Researcher: The target is the antitoxin Xre/MbcA/ParS-like toxin-binding domain-containing protein: MKTNITQSNVESKVVLAKSLLNTADQLGLKEAQLASESGVHCDTISSFKANPELDPATKQGELAILLIDIYRAVYVLSGGDSEWIHYFMNSYNEATKGVPIEQIQTISGLTTVLHFVDSVRAKM

The starting minibinder is: NNFAALHMSLEERLKRVFRFAKKQGLADGEEEEEEDEDELSEEDIKKARKELRKYTGFKNFPN

Co-folded model of the target and the binder:
């Protein structure tokens, strides 16, 4: 039986941080883009990679959850196809009115993209 | 932007994120009974790709 997932503990903070880093790598987000999305300063990205911990109850953690959930949805819809994920993230999307990789760098764009992929997933 | 339109609470999304992390090898733990949430059949992947092509502007995605 798991403890309450929303309660912060060291293991949960590490898993969330590792998931964010993996998401950034798989989506092709550069350090500056990750810093902008996560609220972590560019100068501290190296420190974050060395000791990955991210509290899901913080603003930064909440944004990370949404970003990771976008990657998860796109991964599932693509069947795990890296080339397909790249095309989706880097192509103009008529439903979201932008390019997803650029849109996820603002809060409003992040939620717009998430709503779109949630909607597509729900139809499957 | 409206979080209510997203259909899931942040708490439920976090649970989904942790479940996916286990499948990706980023965390230890037992796989849960809701494994099919993070997998689609080949037929459903084809349907998903078709649906997404409606919105991309060009037909440059692999089939």
């Amino acid at each position: 039986m798991k403890t309450n997932i929303t309660q912060s503990n060291v293991e949960s903070k590490v898993v969330l941080a590792k998931s964010l880093l993996n998401t950034a790598d798989q989506l092709g987000l550069k350090e500056a883009q990750l810093a902008s999305e996560s609220g972590v300063h560019c100068d501290t990205i190296s420190s974050f990679k060395a000791n990955p911990e991210l509290d899901p109850a913080t603003k930064q953690g909440e944004l990370a959850i949404l970003l990771i959930d976008i990657y998860r949805a796109v991964y599932v819809l693509s069947g795990g196809d890296s080339e397909w994920i790249h095309y989706f993230m880097n192509s103009y999307n008529e439903a979201t009115k932008g390019v997803p990789i650029e849109q996820i760098q603002t809060i409003s764009g992040l939620t717009t993209v998430l709503h779109f992929v949630d909607s597509v997933r729900a139809k499957m | 932007n409206n979080f209510a339109a997203l259909h899931m609470s942040l708490e439920e999304r976090l649970k989904r994120v942790f479940r996916f992390a286990k499948k990706q090898g980023l965390a230890d733990g037992e796989e849960e009974e809701e494994e099919d949430e993070d997998e689609l059949s080949e037929e459903d992947i084809k349907k998903a790709r078709k649906e997404l092509r409606k919105y991309t502007g060009f037909k440059n995605f692999p089939n």

All structures and binding outcomes here are computed predictions, not measurements.

The first trial is R13N+F18I. Binder Arg13 forms salt bridges with target Asp69 and Asp118 and touches Leu114, while binder Phe18 rests on target Ser12, Val15 and Leu16. Does this pair strengthen binding?

Modeller: No, predicted binding gets weaker. Asn13 touches only target Ile65, and Ile18 only target Ser12. A short, neutral asparagine cannot form arginine's salt bridges, and isoleucine covers less surface than a ring, so either could be responsible.

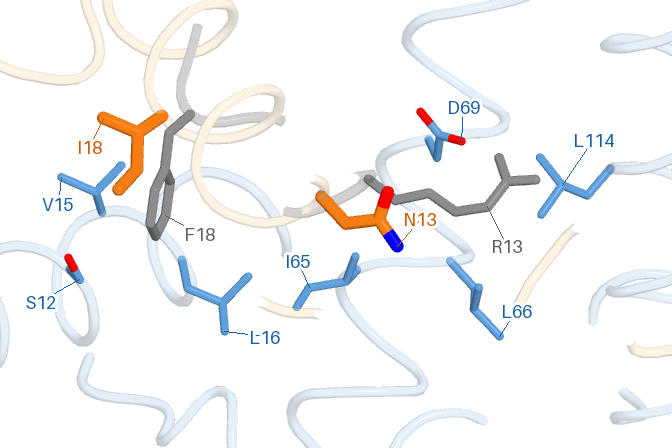
R13N+F18I, with old side chains in gray, new ones in orange and target residues, including Ser12, Ile65 and Asp69, in blue. These views use one predicted model apiece and draw its polar contacts as dashes; the description keeps to bonds found in a majority of the models.

Researcher: Neither Lys50 nor Phe58 of the binder has a steady target contact. Tighter or looser binding after K50R+F58I?

Modeller: Tighter, by prediction, so this becomes the baseline. Ile58 meets target Ser91, and nearby binder Thr56 gains contact with target Phe116 and a backbone hydrogen bond to Glu94. Arg50 finds no lasting partner, so a better-seated loop is plausible, though neither replacement is tested alone.

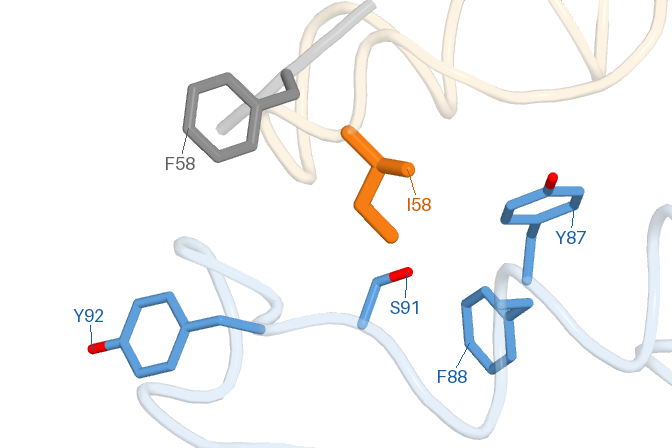
F58I beside target Tyr87, Phe88, Ser91 and Tyr92.

Researcher: Binder Phe20 lies against target Tyr71, Arg72 and Tyr75, Ala48 against target Leu77 and Met124, and Thr56 against target Asn93, Glu94 and Phe116. Would F20I+A48L+T56R be a step backward?

Modeller: Yes, predicted binding worsens greatly. The binder cannot be placed reliably, so there are no new contacts to interpret. Removing a ring while enlarging other interface residues may spoil the fit.

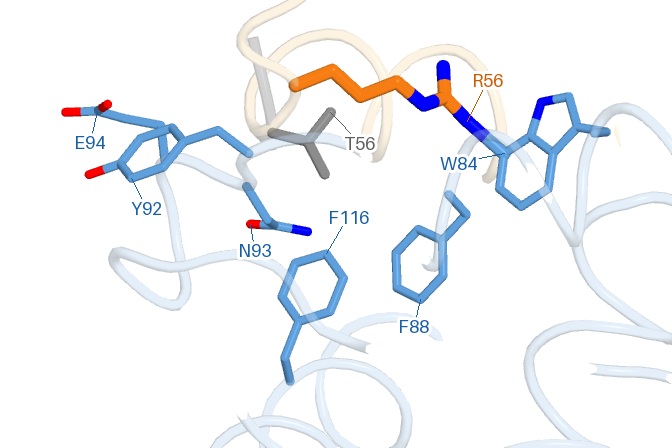
T56R with target Asn93, Glu94 and Phe116.

Researcher: R49S+T56L changes Thr56 again, along with binder Arg49, which pairs with target Asp81, hydrogen-bonds to the Ser78 backbone and leans on Trp84. How does this variant bind compared with the baseline?

Modeller: It is predicted to bind more weakly. Ser49 only grazes target Trp84, while Leu56 touches target Phe88 and Asn93 without the backbone bond. Serine probably lacks the reach and charge this site favors, although the leucine may contribute.

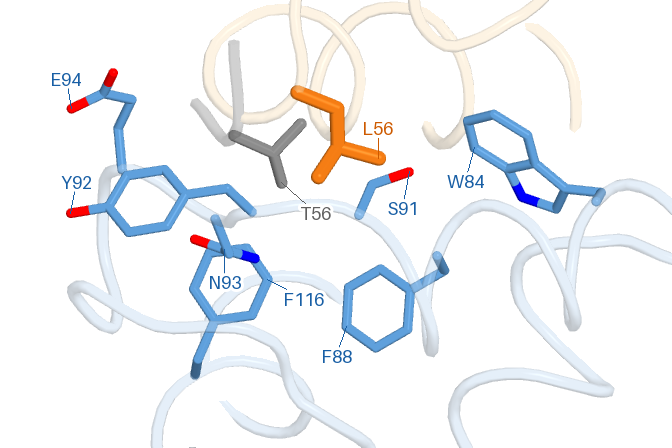
T56L among target Phe88, Asn93, Glu94 and Phe116.

Researcher: Binder Asp28 brushes target Glu11, and Ile58 sits on target Ser91. Would D28N+I58N be a gain or a loss?

Modeller: Neither one, in the predictions. Asn28 has no stable contact, and Asn58 hydrogen-bonds to target Ser91, perhaps offsetting the lost bond between binder Thr56 and target Glu94. The baseline stays.

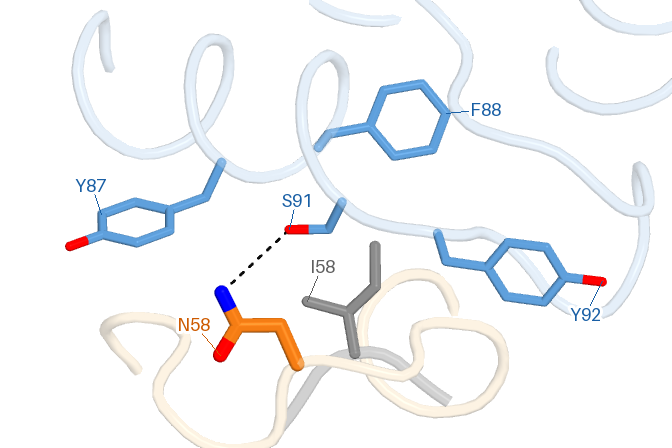
I58N near target Phe88, Ser91 and Tyr92.

Researcher: Binder Glu37 makes a backbone hydrogen bond to target Arg121, and Thr56 still meets target Asn93, Glu94 and Phe116. Does E37P+T56G strengthen binding?

Modeller: No, modelled binding stays about the same, and the pair is not kept. Pro37 preserves the backbone bond, suggesting that the glutamate side chain is dispensable. Gly56 merely skims target Tyr92 and Asn93, but binder Asp38 gains a salt bridge to target Arg121, which may compensate.

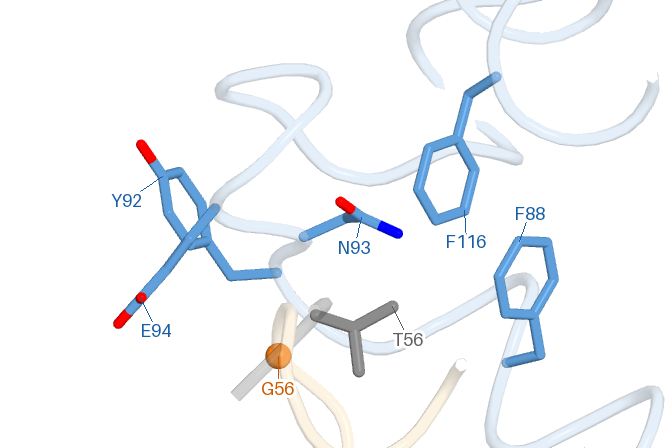
T56G with target Tyr92, Asn93, Glu94 and Phe116.

Researcher: Binder Ala5 grazes target His115, Leu40 nestles against target Val76, Leu77 and Met124, and Ile45 covers target Gly79. Tighter or looser after A5Y+L40A+I45E?

Modeller: Much looser, as computed. Tyr5 reaches target Thr111, but Ala40 loses its hold and Glu45 scarcely reaches target Val76. Binder Arg49 also loses its salt bridge. Stripping nonpolar side chains from this hydrophobic patch is the likely cost.

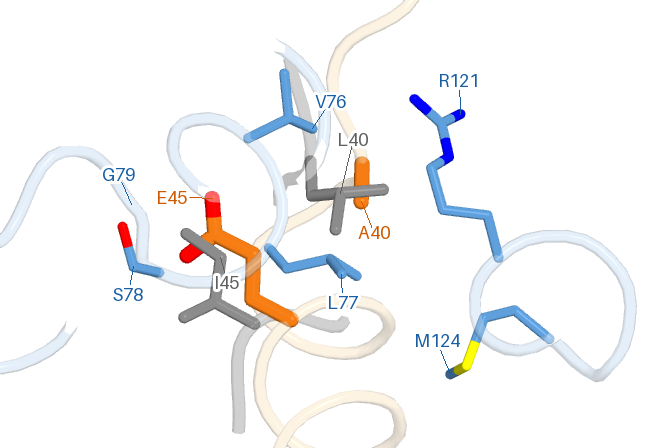
L40A+I45E facing target Val76, Leu77, Gly79 and Met124.

Researcher: E39K+I45Y replaces that same isoleucine and binder Glu39, which lightly touches target Val76 and Arg121. Would it be a step backward?

Modeller: Yes, binding is expected to worsen. Lys39 brushes target Arg121 and Tyr45 still covers target Gly79, but binder Ala48 parts from target Leu77 and Arg49 loses its bridge to target Asp81. The ring may displace their helix, though the charge reversal could also matter.

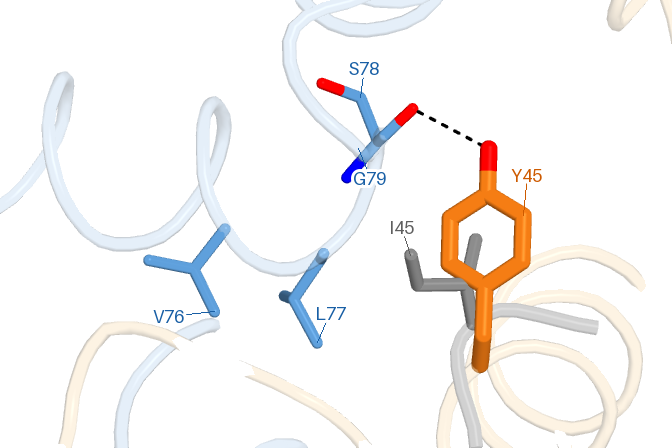
I45Y beside target Val76, Leu77, Ser78 and Gly79.

Researcher: Binder Leu26 touches target Asn22, and Pro62 rests on target Glu83, Trp84 and Tyr87. Describe how L26Y+P62K binds compared with the baseline.

Modeller: It binds more weakly in the predictions. Tyr26 adds target Ser19 and Lys62 forms a salt bridge with target Asp81, but the proline's packing disappears, as does binder Thr56's backbone bond. The new charge pair may not repay the loss of a rigid, well-seated loop residue.

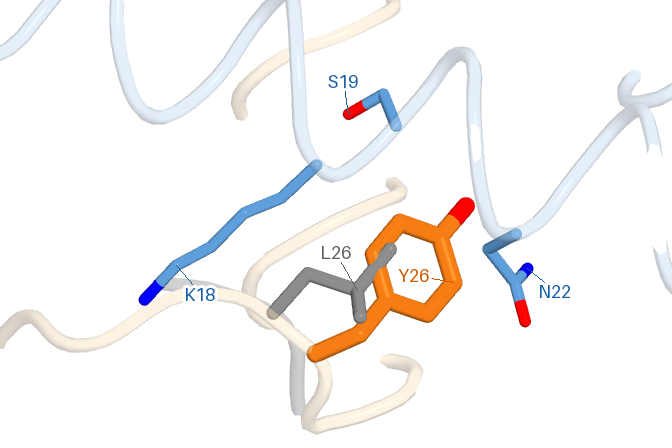
L26Y near target Lys18, Ser19 and Asn22.

Researcher: Binder Gln24 skims target Asn22, Tyr71 and Tyr75, Asp28 skims target Glu11, and Leu40 sits on target Val76, Leu77 and Met124. Would Q24Y+D28E+L40F be a gain or a loss?

Modeller: A large predicted loss. Tyr24 meets target Tyr75, Glu28 has no steady partner, and Phe40 trades target Leu77 for Arg121. Binder Ala48 loses Leu77 too. Together with the alanine variant, this suggests that position 40 suits leucine's size and shape, although both trials include other replacements.

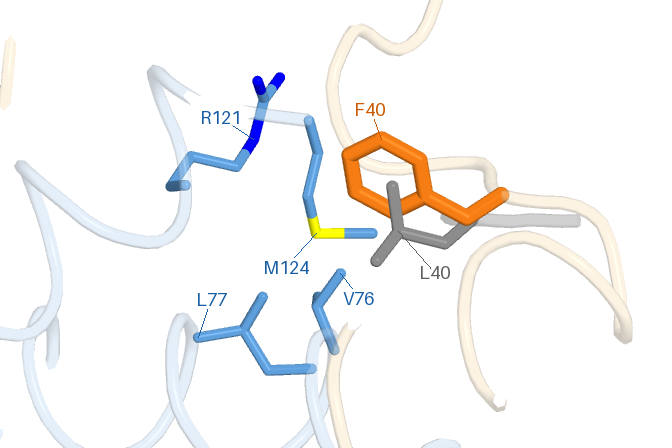
L40F among target Val76, Leu77, Arg121 and Met124.

Researcher: Binder Ala21 just reaches target Val15 and Ser19, Glu39 brushes target Val76 and Arg121, and Arg49 engages target Ser78, Asp81 and Trp84. Does A21T+E39D+R49Y strengthen binding?

Modeller: No, computed binding gets far weaker. Thr21 settles against target Val15 and hydrogen-bonds to Ser19, while Asp39 has no lasting contact. Tyr49 keeps only target Trp84. As with serine, losing arginine's salt bridge and hydrogen bond is a likely cause.

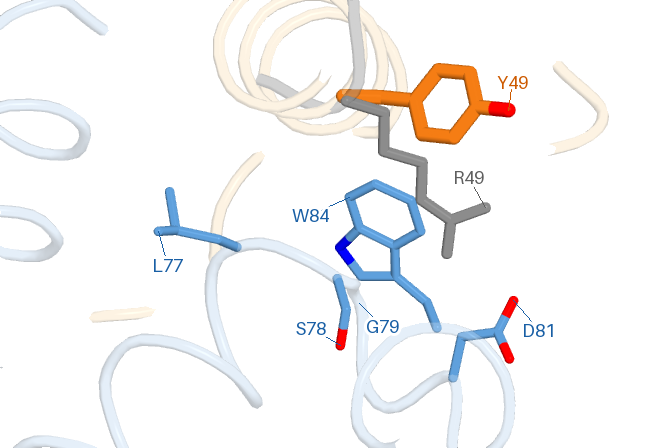
R49Y with target Ser78, Asp81 and Trp84.

Researcher: R13W+F18A returns to the binder arginine bridging target Asp69 and Asp118 and the ring on target Ser12, Val15 and Leu16. Tighter or looser?

Modeller: Far looser, by prediction. Trp13 lies on target Ile65 and Asp69 without salt bridges, and Ala18 hardly reaches target Val15. Binder Leu10 also leaves its usual patch. Bulk apparently cannot substitute for charge at position 13, and alanine probably leaves too little packing at 18.

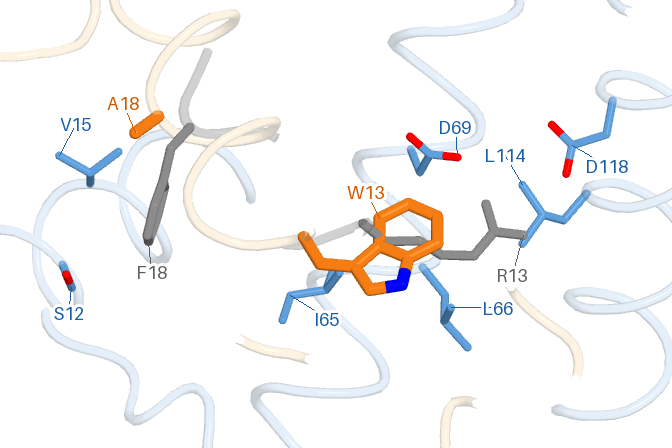
R13W+F18A facing target Val15, Ile65, Asp69 and Asp118.

Researcher: That patch under binder Leu10 is target Glu62, Ile65 and Leu66. Would L10I+F18L, which again removes the ring, be a step backward?

Modeller: No, the prediction is more like standing still, and the baseline is unchanged. Ile10 keeps the same partners, while Leu18 holds only target Val15. The ring therefore seems dispensable, which points toward Arg13 in the earlier losses without clearing isoleucine or alanine at 18.

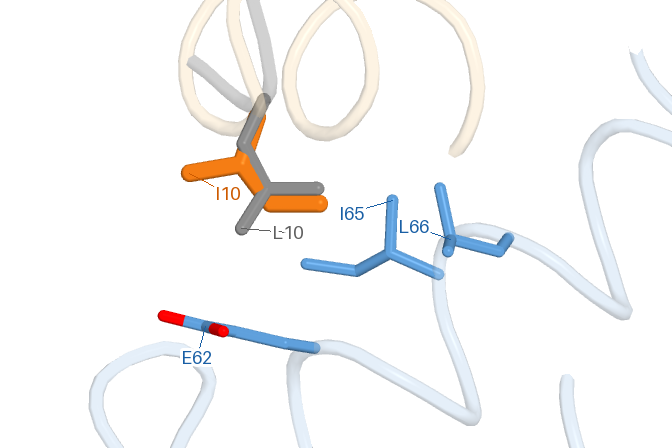
L10I against target Glu62, Ile65 and Leu66.

Researcher: Binder Leu14 contacts target Pro56 and Ile65, a helical turn from binder Phe18 on target Ser12, Val15 and Leu16. How does L14I+F18I compare with the baseline?

Modeller: It is modelled to bind more weakly. Ile14 keeps only target Pro56, Ile18 just grazes target Ser12 and Val15, and binder Leu10 loses target Glu62 and Ile65. Isoleucine branches close to the backbone and may fit these sites poorly despite being hydrophobic.

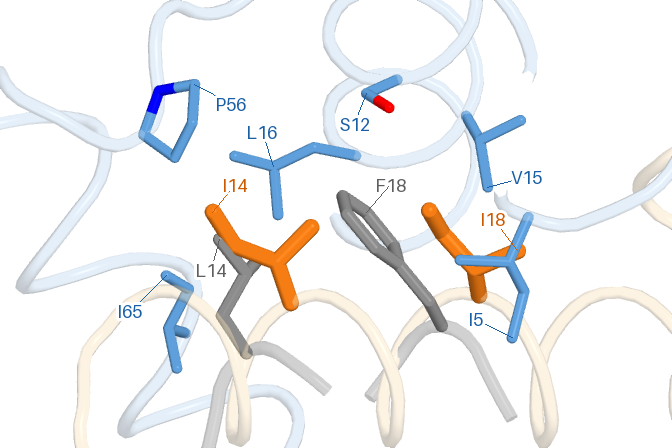
L14I+F18I near target Ser12, Val15, Pro56 and Ile65.

Researcher: Binder Asp44 brushes target Met124, and Phe61 lies against target Trp84, Tyr87 and Phe88. Would D44E+F61L be a gain or a loss?

Modeller: A predicted gain, and both join the baseline. Glu44 and Leu61 keep their predecessors' contacts, while binder Ile58 gains target Phe88. The smaller leucine may let the loop settle onto the aromatic patch, but the contacts do not clearly explain the gain.

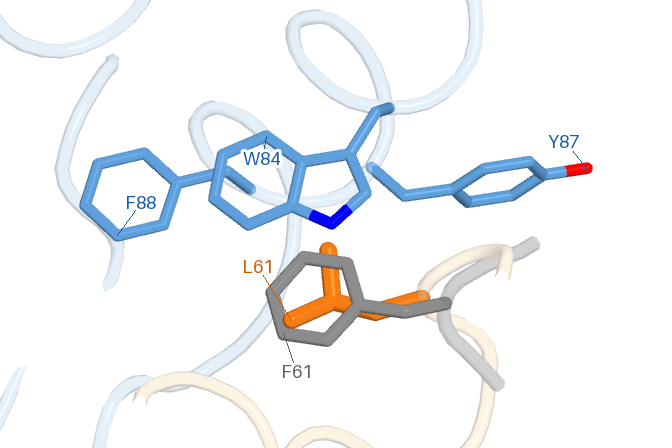
F61L against target Trp84, Tyr87 and Phe88.

Researcher: Binder Glu11 has no steady contact, and Asn60 touches target Tyr87. Does E11V+N60I strengthen binding?

Modeller: No, predicted binding weakens. Val11 remains unengaged, and Ile60 adds target Trp84. However, binder Thr56 loses target Phe116 and its bond to Glu94, which binder Tyr55 takes over. The added bulk may shift the neighboring helix end unfavorably.

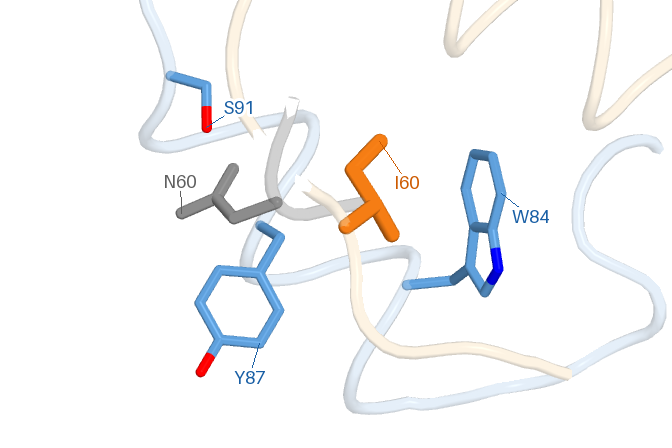
N60I beside target Trp84, Tyr87 and Ser91.

Researcher: E11P+T56G replaces the same unengaged glutamate and the binder threonine on target Asn93, Glu94 and Phe116. Tighter or looser?

Modeller: Neither, really, as modelled, so the baseline stands. Pro11 makes no steady contact, and Gly56 retains the backbone bond to target Glu94. Threonine's side-chain packing again appears to add little.

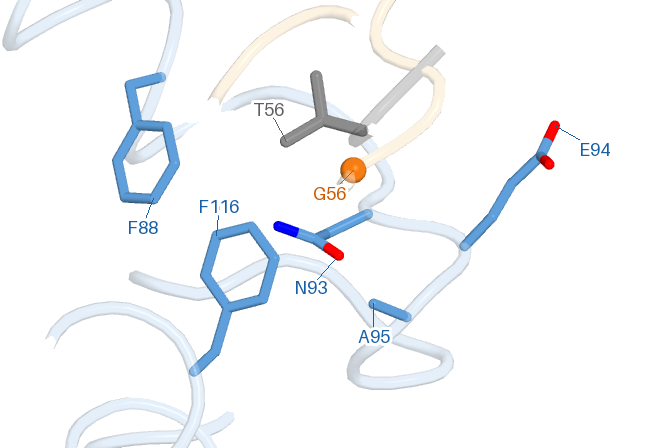
T56G with target Asn93, Glu94, Ala95 and Phe116.

Researcher: Binder Glu51 has no steady partner in the baseline, Thr56 has those same contacts, and Asn60 touches target Tyr87. Would E51M+T56G+N60G be a step backward?

Modeller: No, a predicted step forward, and all three are kept. Met51 lies across target Val120, Lys123 and Met124, Gly56 retains the backbone bond, and Gly60 only skims target Tyr87. Binder Leu52 also gains target Phe88. Methionine's flexible, nonpolar chain plausibly suits its new surroundings, including the lysine's hydrocarbon stem, but its effect is not separated from that of the glycines.

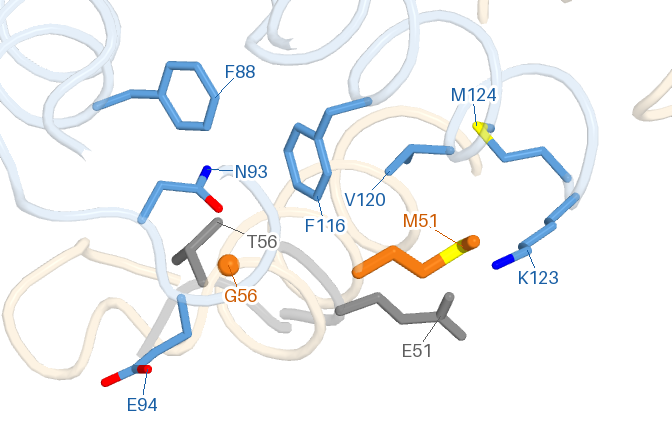
E51M+T56G with target Glu94, Phe116, Val120, Lys123 and Met124.

Researcher: Which design is best overall?

Modeller: The one carrying D44E+K50R+E51M+T56G+F58I+N60G+F61L. It is predicted to bind far better than the starting design, with a confidently modelled interface. Its sequence is: NNFAALHMSLEERLKRVFRFAKKQGLADGEEEEEEDEDELSEEEIKKARRMLRKYGGIKGLPN

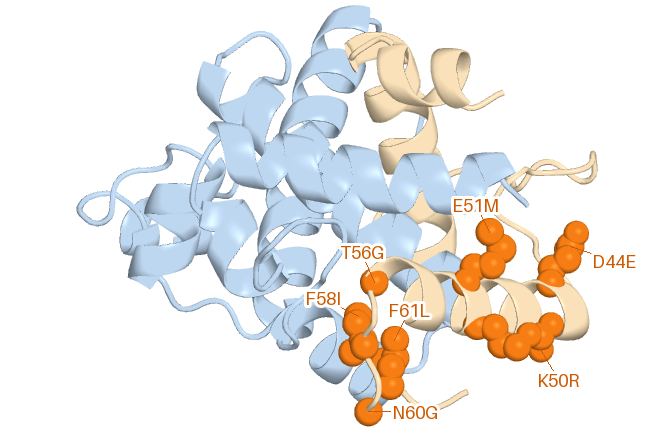
The final complex, with the target in pale blue, the binder in pale orange and side chains that differ from the start as orange spheres.

Researcher: What does this target want from a binder?

Modeller: The predictions favor long, positive side chains at its acidic sites: binder Arg13 and the untested Arg16 at target Asp69 and Asp118, and binder Arg49 at target Asp81. Along the helix carrying Arg13, they favor hydrophobic cover from binder Leu10, Leu14, Phe18 and Phe20, with isoleucine tolerated at 10 and leucine at 18.

The target surface from Val76 to Gly79, together with Val120 and Met124, takes closely fitted nonpolar residues, here binder Leu40, Ile45, Ala48, Met51 and Leu52. The target's aromatic Trp84, Tyr87 and Phe88 suit the binder's aliphatic Ile58 and Leu61, with Pro62 alongside. Glycine suffices at binder position 56, where the bond to target Glu94 uses the backbone.

Because the replacements come in groups, these preferences are inferences. The predictions argue against removing the charge at binder positions 13 or 49, shrinking or enlarging Leu40, putting glutamate or tyrosine at 45, and using isoleucine at 14 or 18. They favor adding packing where the existing salt bridges and hydrophobic anchors stay in place.